The target is a DUF3892 domain-containing protein from Lactococcus.

Target sequence: MEYQITHIRVSDNYVSSTDKITDVKLSSDLEYSVADIIRFINNDSRFFYTCAYSQADKVYLEAVCSANGILCLHTEANPISNDNLLSLPRF

Starting antibody Fv, numbered sequentially along each chain: VH: QVQLKQSGPGLVQPSQSLSITCTVSGFSLTSSNIHWVRQSPGKGLEWLGVIYSNGNTLYNTPFTSRLSINKDNSKSQVFFKMNSLQSNDTAIYYCARMRLGRADAGAYWGQGTLVTVSA VL: DILLTQSPVILSVSPGERVSFSCRASQSVRDRVHWYQQRTNGSPRLLIKYASTLADGIPSRFSGSGSGTDFTLSINSVESEDIADYYCQQVFEPLLTFGAGTKLELK

Folding the sequences together gives this model.
Amino acid sequence: MEYQITHIRVSDNYVSSTDKITDVKLSSDLEYSVADIIRFINNDSRFFYTCAYSQADKVYLEAVCSANGILCLHTEANPISNDNLLSLPRF
Amino acid sequence: QVQLKQSGPGLVQPSQSLSITCTVSGFSLTSSNIHWVRQSPGKGLEWLGVIYSNGNTLYNTPFTSRLSINKDNSKSQVFFKMNSLQSNDTAIYYCARMRLGRADAGAYWGQGTLVTVSA
Amino acid sequence: DILLTQSPVILSVSPGERVSFSCRASQSVRDRVHWYQQRTNGSPRLLIKYASTLADGIPSRFSGSGSGTDFTLSINSVESEDIADYYCQQVFEPLLTFGAGTKLELK
């Protein structure tokens, strides 16, 4: 199943990386921690977002283990797309 | 005032398709999610699926092969279609605007459509 | 799928009694349970959101509690208008589910 992320919550208002994302909100209005989303991805769910100016292009997420072993959300295939994830509305 | 009004057939023959139209007022389909739920004597309430404000859908697993939900935002109408009805599909079918966020959780329901599958 | 098991199937009470409805989830849903009331010939009515918060317009005799897998809806003094079916709903997964319901009836 595929779910759309529409909003993010961050641990710090000055955010430059996706590892500061703590929670997401889906188009369903449901809110989840990053740990919940990673668990859903590991159970064959997929998550995507779209940019504010183009609703046609889905950008999919993956669960990535950082060099220090922290699980975080990452845009598939290209780190530059992570800047667009950080541009989602806050909640 | 938020309202959801349902129309559609009450009696359906086995193997035929069910079509229900949910017409909404007092809010926009471009900012709301419309859920579908049915109620039968043996199963109580059963969640069938949702059409989101952006037009994407999610269907409950048993219904993915035979359920289709579409909408026309300009007409404020949501269209529910279910194929291959059998006698155990006899139920009251509801559309509902559900908000599930903590701050604004709430629900408005249509009046229901009784669907009887003869057999 | 997350299964919700409601018990008992039927509660029979006299007016003024306290009553409790049980909902048990097959896995932790944290506090993500809503409760609905449905009177005969009526549409479902939201009573409790997120385990314990009263929905708008719901009388204070209704209350909810629980987290994880075990949830309770209570009416501290049953009135005749409370005769209805009561359903729990999980809102932990985007694929929503309801329990099978508990019928409240008068003795």

All structures and effects described here are computed predictions for the binding interface, and none is measured.

The first trial is heavy p.Ala107Ser. The way I see it, this is a gain for predicted binding, and the mutant becomes the incumbent. Neither side chain at this CDR-H3 position keeps contact with the target. Elsewhere, heavy Asn54 picks up a hydrogen bond to target Gln55 and light Pro94 reaches target Phe40, so the benefit may be indirect.

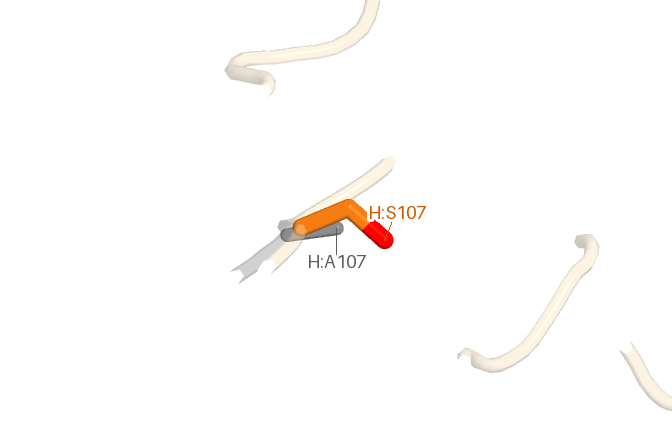
Heavy p.Ala107Ser, with no target residue near enough to draw; close-ups show old side chains in gray, new ones in orange and target residues in blue. These views use one predicted model apiece and draw its polar contacts as dashes; the text goes by what most predictions agree on, which may be fewer bonds.

The effect of heavy p.Asn33Arg/light p.Pro94Tyr on predicted binding is strongly negative. In the incumbent, heavy Asn33 (CDR-H1) hydrogen-bonds to the backbone of target Ser27, while light Pro94 (CDR-L3) nestles against target Tyr3, Leu26, Tyr32 and Phe40. The mutant cannot be placed reliably. Both replacements are bulkier, and either could crowd its site.

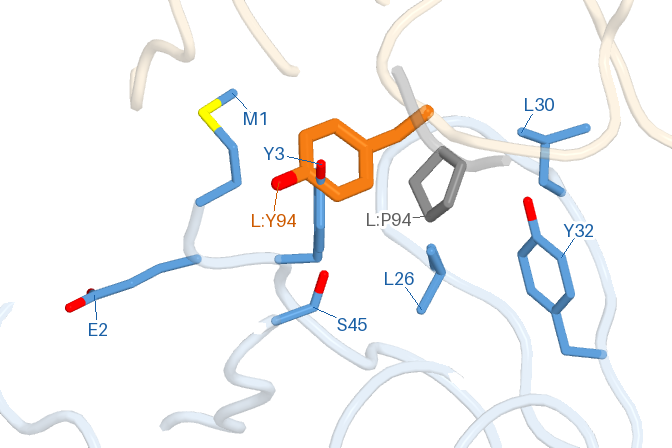
Light p.Pro94Tyr, overlaid on the incumbent's pose, near target Tyr3, Leu26, Leu30 and Tyr32.

Heavy p.Tyr59Phe/light p.Tyr50Leu on the binder: predicted binding far down vs. the incumbent. Heavy Tyr59 (CDR-H2) only grazes target Met1, and light Tyr50 (CDR-L2) only grazes target Leu30, yet the mutant has no dependable binding mode. Such marginal contacts do not explain the loss.

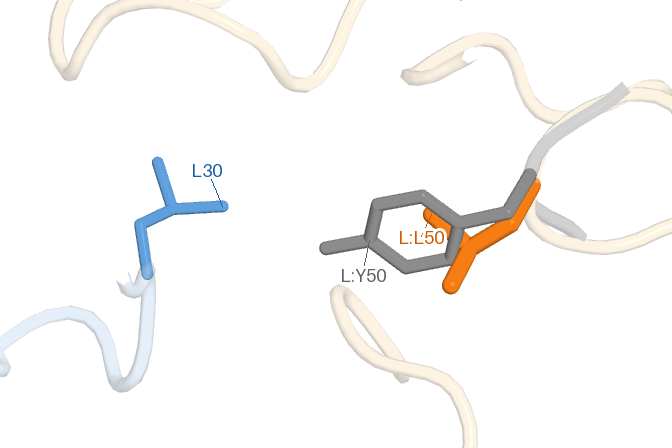
Light p.Tyr50Leu, overlaid on the incumbent's pose, beside target Leu30.

The way I see it, heavy p.Asn33Arg/p.Asn54Ser is a large loss for predicted binding. The incumbent's heavy Asn54 (CDR-H2) hydrogen-bonds to target Gln4 and Gln55, and its Asn33 holds the target Ser27 backbone. With both replaced, no credible complex emerges. Arginine at heavy 33 recurs here, which makes it a suspect without isolating it.

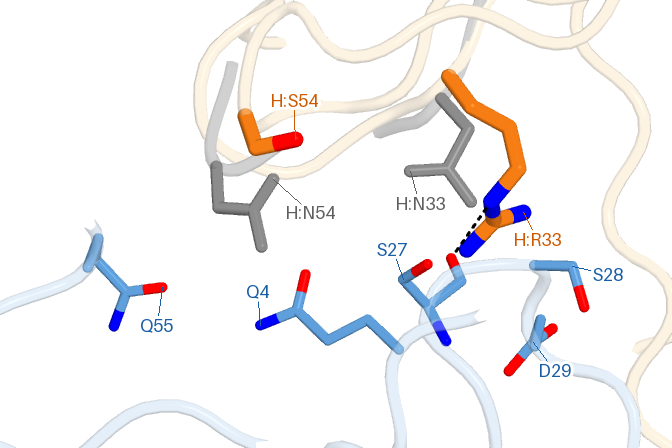
Heavy p.Asn33Arg/p.Asn54Ser with target Gln4, Ser27, Ser28, Asp29 and Gln55.

The effect of heavy p.Tyr52Arg/p.Tyr59Trp/light p.Leu95Met on modelled binding is strongly negative. Heavy Tyr52 (CDR-H2) rests on the target's Ser27–Ser28 loop. Heavy Tyr59 brushes target Met1, and light Leu95 (CDR-L3) brushes Met1 and Tyr3. The mutant's placement is unresolved. A long, charged arginine may suit that loop poorly, but either companion mutation could be responsible.

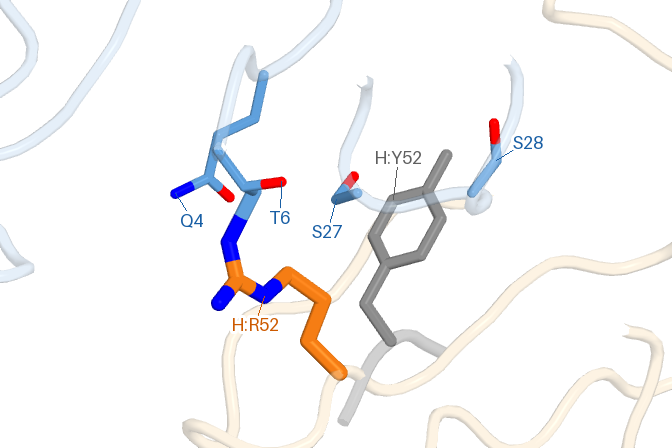
Heavy p.Tyr52Arg with target Gln4, Thr6, Ser27 and Ser28.

Heavy p.Asn54Thr/light p.Arg30Val on the binder: predicted binding flat, so the incumbent stays. Heavy Thr54 gives up the hydrogen bonds to target Gln4 and Gln55. Light Val30 (CDR-L1) loses arginine's salt bridge to target Asp36, but also removes a positive charge near target Arg39. Relief of that repulsion may offset the lost bonds.

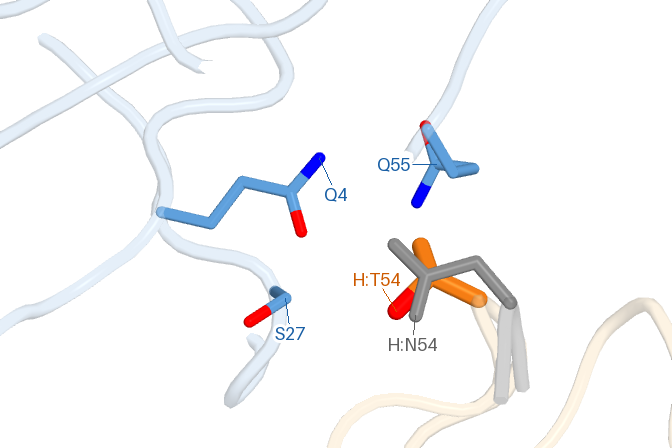
Heavy p.Asn54Thr with target Gln4, Ser27 and Gln55.

The way I see it, heavy p.Asn33His/light p.Arg30Ser/p.Pro94Leu is a large loss for expected binding. It alters the hydrogen-bond partner of target Ser27, the salt bridge to target Asp36 and the proline in the hydrophobic patch, leaving no trustworthy pose. Since light Arg30 was dispensable in the previous trial, I suspect the other two positions.

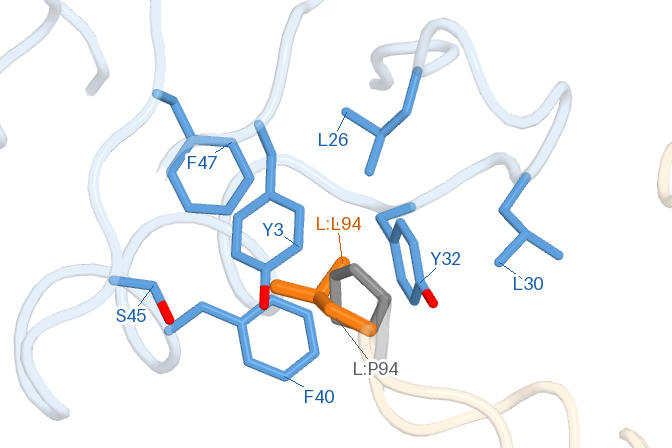
Light p.Pro94Leu among target Tyr3, Leu26, Leu30, Tyr32 and Phe40.

The effect of heavy p.Gly101Lys on predicted binding is negative. The CDR-H3 glycine lies lightly against target Asp29. Lysine forms no salt bridge with that acid and instead brings its charge close to target Lys25. With no other mutation present, the loss belongs to this one, and repulsion is a plausible cause.

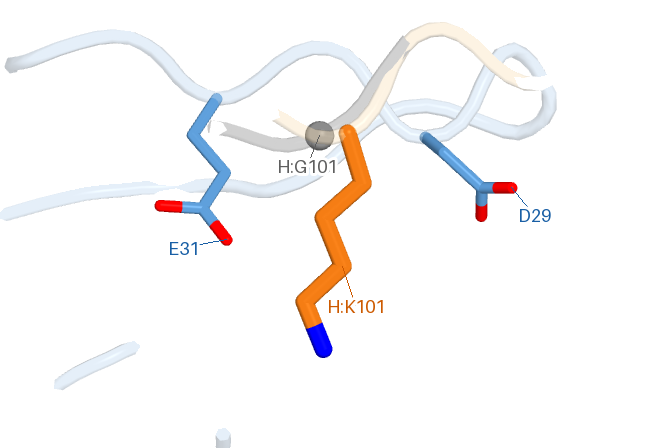
Heavy p.Gly101Lys with target Asp29 and Glu31.

Heavy p.Asn54His/p.Arg99Lys on the binder: modelled binding about level with the incumbent, which stays. Heavy His54 merely skims target Gln55, without asparagine's hydrogen bonds. In CDR-H3, Lys99 keeps arginine's charge and its faint contact with target Asp29. Again the Asn54 bonds look expendable.

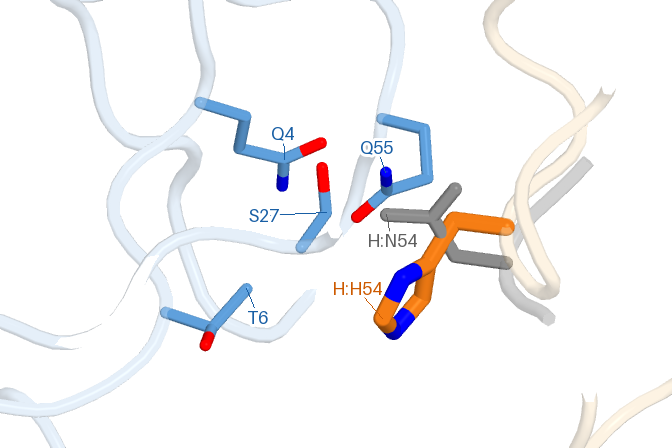
Heavy p.Asn54His with target Gln4, Thr6, Ser27 and Gln55.

The way I see it, heavy p.Asn56Leu/light p.Phe92Met/p.Pro94Tyr is a large loss for predicted binding. Heavy Asn56 (CDR-H2) hydrogen-bonds to target Gln4 and Gln55, which a leucine side chain cannot do. Light Phe92 (CDR-L3) leans on target Phe40 and bonds through its backbone to target Tyr32, next to the Pro94 contacts. The mutant finds no convincing position, perhaps because polar and hydrophobic contacts are disturbed together.

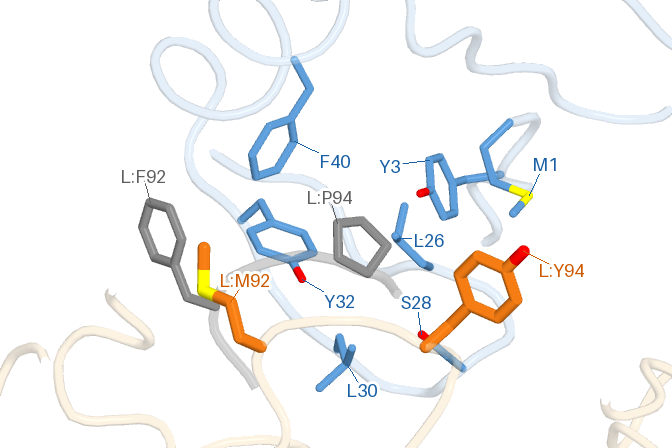
Light p.Pro94Tyr/p.Phe92Met with target Tyr3, Leu26, Leu30, Tyr32 and Phe40.

The effect of heavy p.Asn54Lys/p.Arg99Ser on expected binding is negative. Heavy Lys54 retains only a glancing contact with target Gln55, and Ser99 no longer reaches target Asp29. Threonine and histidine shed the same Asn54 bonds with no net cost, so I suspect the charge added at 54 or removed at 99.

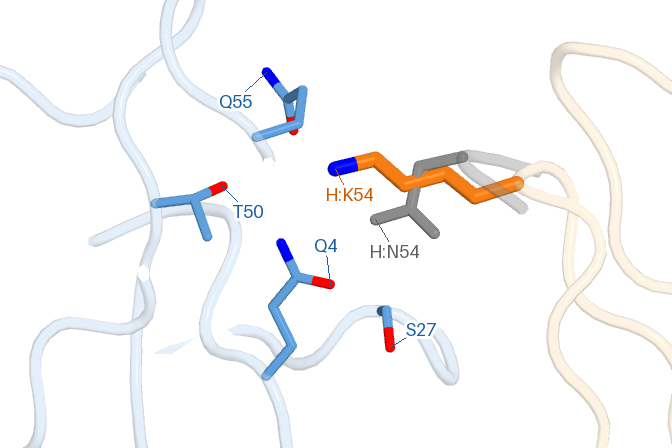
Heavy p.Asn54Lys with target Gln4, Ser27, Thr50 and Gln55.

Heavy p.Gly101Ser/light p.Arg30Gln on the binder: predicted binding up, and both mutations enter the incumbent. Where glycine hardly met target Asp29, heavy Ser101 hydrogen-bonds to it through the main chain, including a backbone-to-backbone bond. Light Gln30 trades the salt bridge to target Asp36 for a hydrogen bond, with no charge to repel target Arg39. Either could supply the gain, which comes even as light Pro94 shifts from target Leu26, Tyr32 and Phe40 toward Leu30.

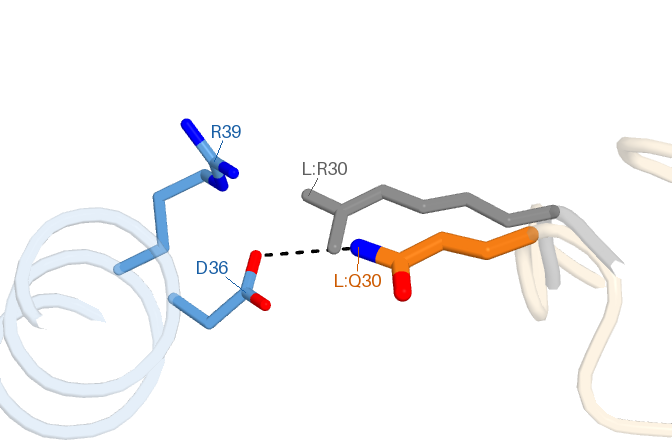
Light p.Arg30Gln with target Asp36 and Arg39.

The way I see it, heavy p.Asp104Asn/light p.Arg32Tyr is a large loss for modelled binding, with no reliable pose. Heavy Asp104 (CDR-H3) has no lasting target contact. Light Arg32 (CDR-L1), however, hydrogen-bonds to the target Glu31 backbone, lies against Tyr32 and forms a salt bridge with Asp36. Tyrosine cannot supply that charge, making it the likelier cause.

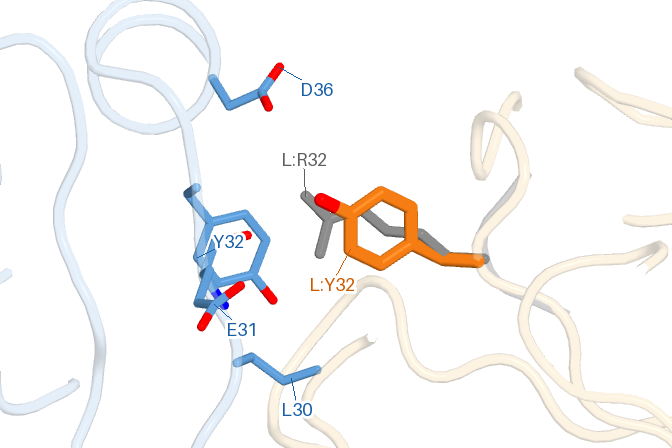
Light p.Arg32Tyr, overlaid on the incumbent's pose, with target Leu30, Glu31, Tyr32 and Asp36.

The effect of heavy p.Asn33Phe/p.Leu100Arg on predicted binding is strongly negative, and the mutant's orientation is uncertain. Phenylalanine cannot reproduce asparagine's side-chain bond to target Ser27. Heavy Leu100 (CDR-H3) bonds through its backbone to target Asp29 and covers target Leu30, a greasy surface that probably suits arginine poorly.

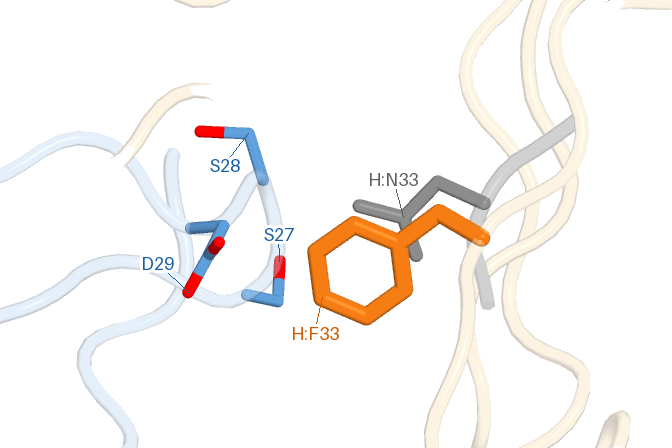
Heavy p.Asn33Phe with target Ser27, Ser28 and Asp29.

Heavy p.Ser32Asn/p.Tyr52Ser/p.Met98Leu on the binder: predicted binding up, and all three are carried forward. Heavy positions 32 (CDR-H1) and 98 (CDR-H3) make no stable target contact before or after. Heavy Ser52 replaces a ring lying on target Ser27 and Ser28 with a small side chain, and now hydrogen-bonds to the Ser27 backbone. Heavy Asn33 adds a bond to the target Ser28 backbone, and heavy Asn56 moves its bond from target Gln4 to Ser27, while heavy Leu58 leaves target Met1. The smaller residue may let the target loop settle closer, though its share of the gain is not isolated.

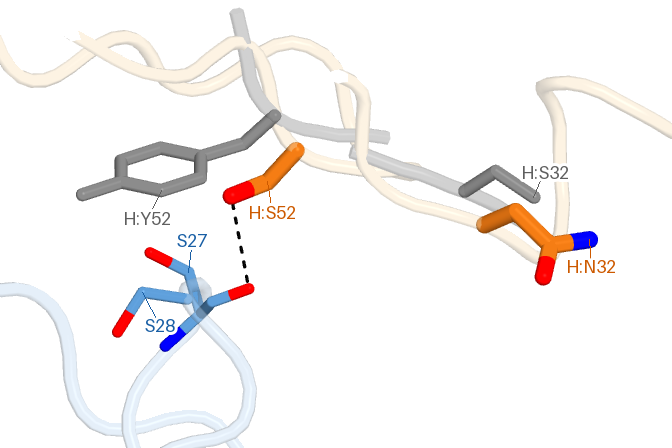
Heavy p.Tyr52Ser/p.Ser32Asn with target Ser27 and Ser28.

The way I see it, heavy p.Asn56Gly/p.Arg102Leu/light p.Pro94Glu is a large loss for predicted binding, with no well-defined complex. Glycine removes the side chain that bonds to target Ser27 and rests on Gln4. Heavy Arg102 (CDR-H3) only brushes target Glu31. Glutamate at light 94 would put a charge among target Tyr3, Leu26, Tyr32 and Phe40, which is probably costly.

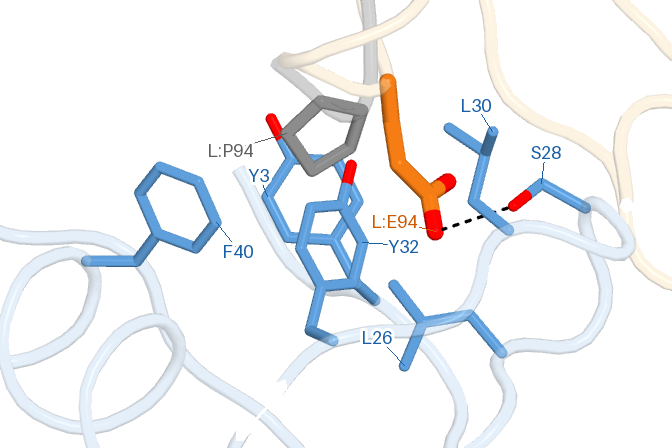
Light p.Pro94Glu among target Tyr3, Leu26, Leu30, Tyr32 and Phe40.

The best design carries heavy p.Ser32Asn/p.Tyr52Ser/p.Met98Leu/p.Gly101Ser/p.Ala107Ser and light p.Arg30Gln. Its predicted binding is far better than the start's, with moderate confidence in the modelled interface.

Final sequence: VH: QVQLKQSGPGLVQPSQSLSITCTVSGFSLTSNNIHWVRQSPGKGLEWLGVISSNGNTLYNTPFTSRLSINKDNSKSQVFFKMNSLQSNDTAIYYCARLRLSRADAGSYWGQGTLVTVSA VL: DILLTQSPVILSVSPGERVSFSCRASQSVQDRVHWYQQRTNGSPRLLIKYASTLADGIPSRFSGSGSGTDFTLSINSVESEDIADYYCQQVFEPLLTFGAGTKLELK

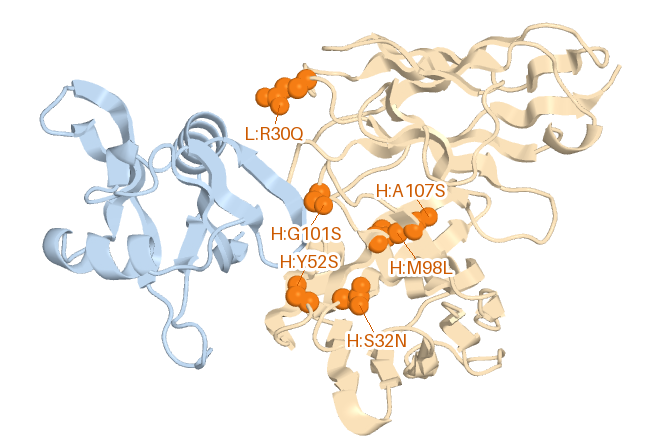
The final complex, with the target pale blue, the binder pale orange and side chains that differ from the start as orange spheres.

The predictions favor small, neutral, polar residues along the target's Ser27–Asp29 stretch: heavy Asn33, Ser52 and Asn56 at the serine loop, and heavy Ser101 at Asp29. Many of these bonds involve backbone atoms, so close fit seems to matter. Heavy Asn54, at target Gln4, appears more forgiving.

They also favor hydrophobic cover, with heavy Leu100 on target Leu30, heavy Leu58 on Tyr3, light Phe92 on Phe40, and compact light Pro94 amid Tyr3, Leu26, Tyr32 and Phe40. At target Asp36, the preferred pairing is a positive light Arg32 with a neutral light Gln30, which avoids repelling target Arg39.

Lysine at heavy 101 is the one mutation predicted to hurt on its own. Larger residues at heavy 33 and replacements of light Pro94 accompany heavy predicted losses every time, as do changes to heavy Asn56 and Tyr59. These are best avoided, with the caveat that each is tested only alongside other mutations.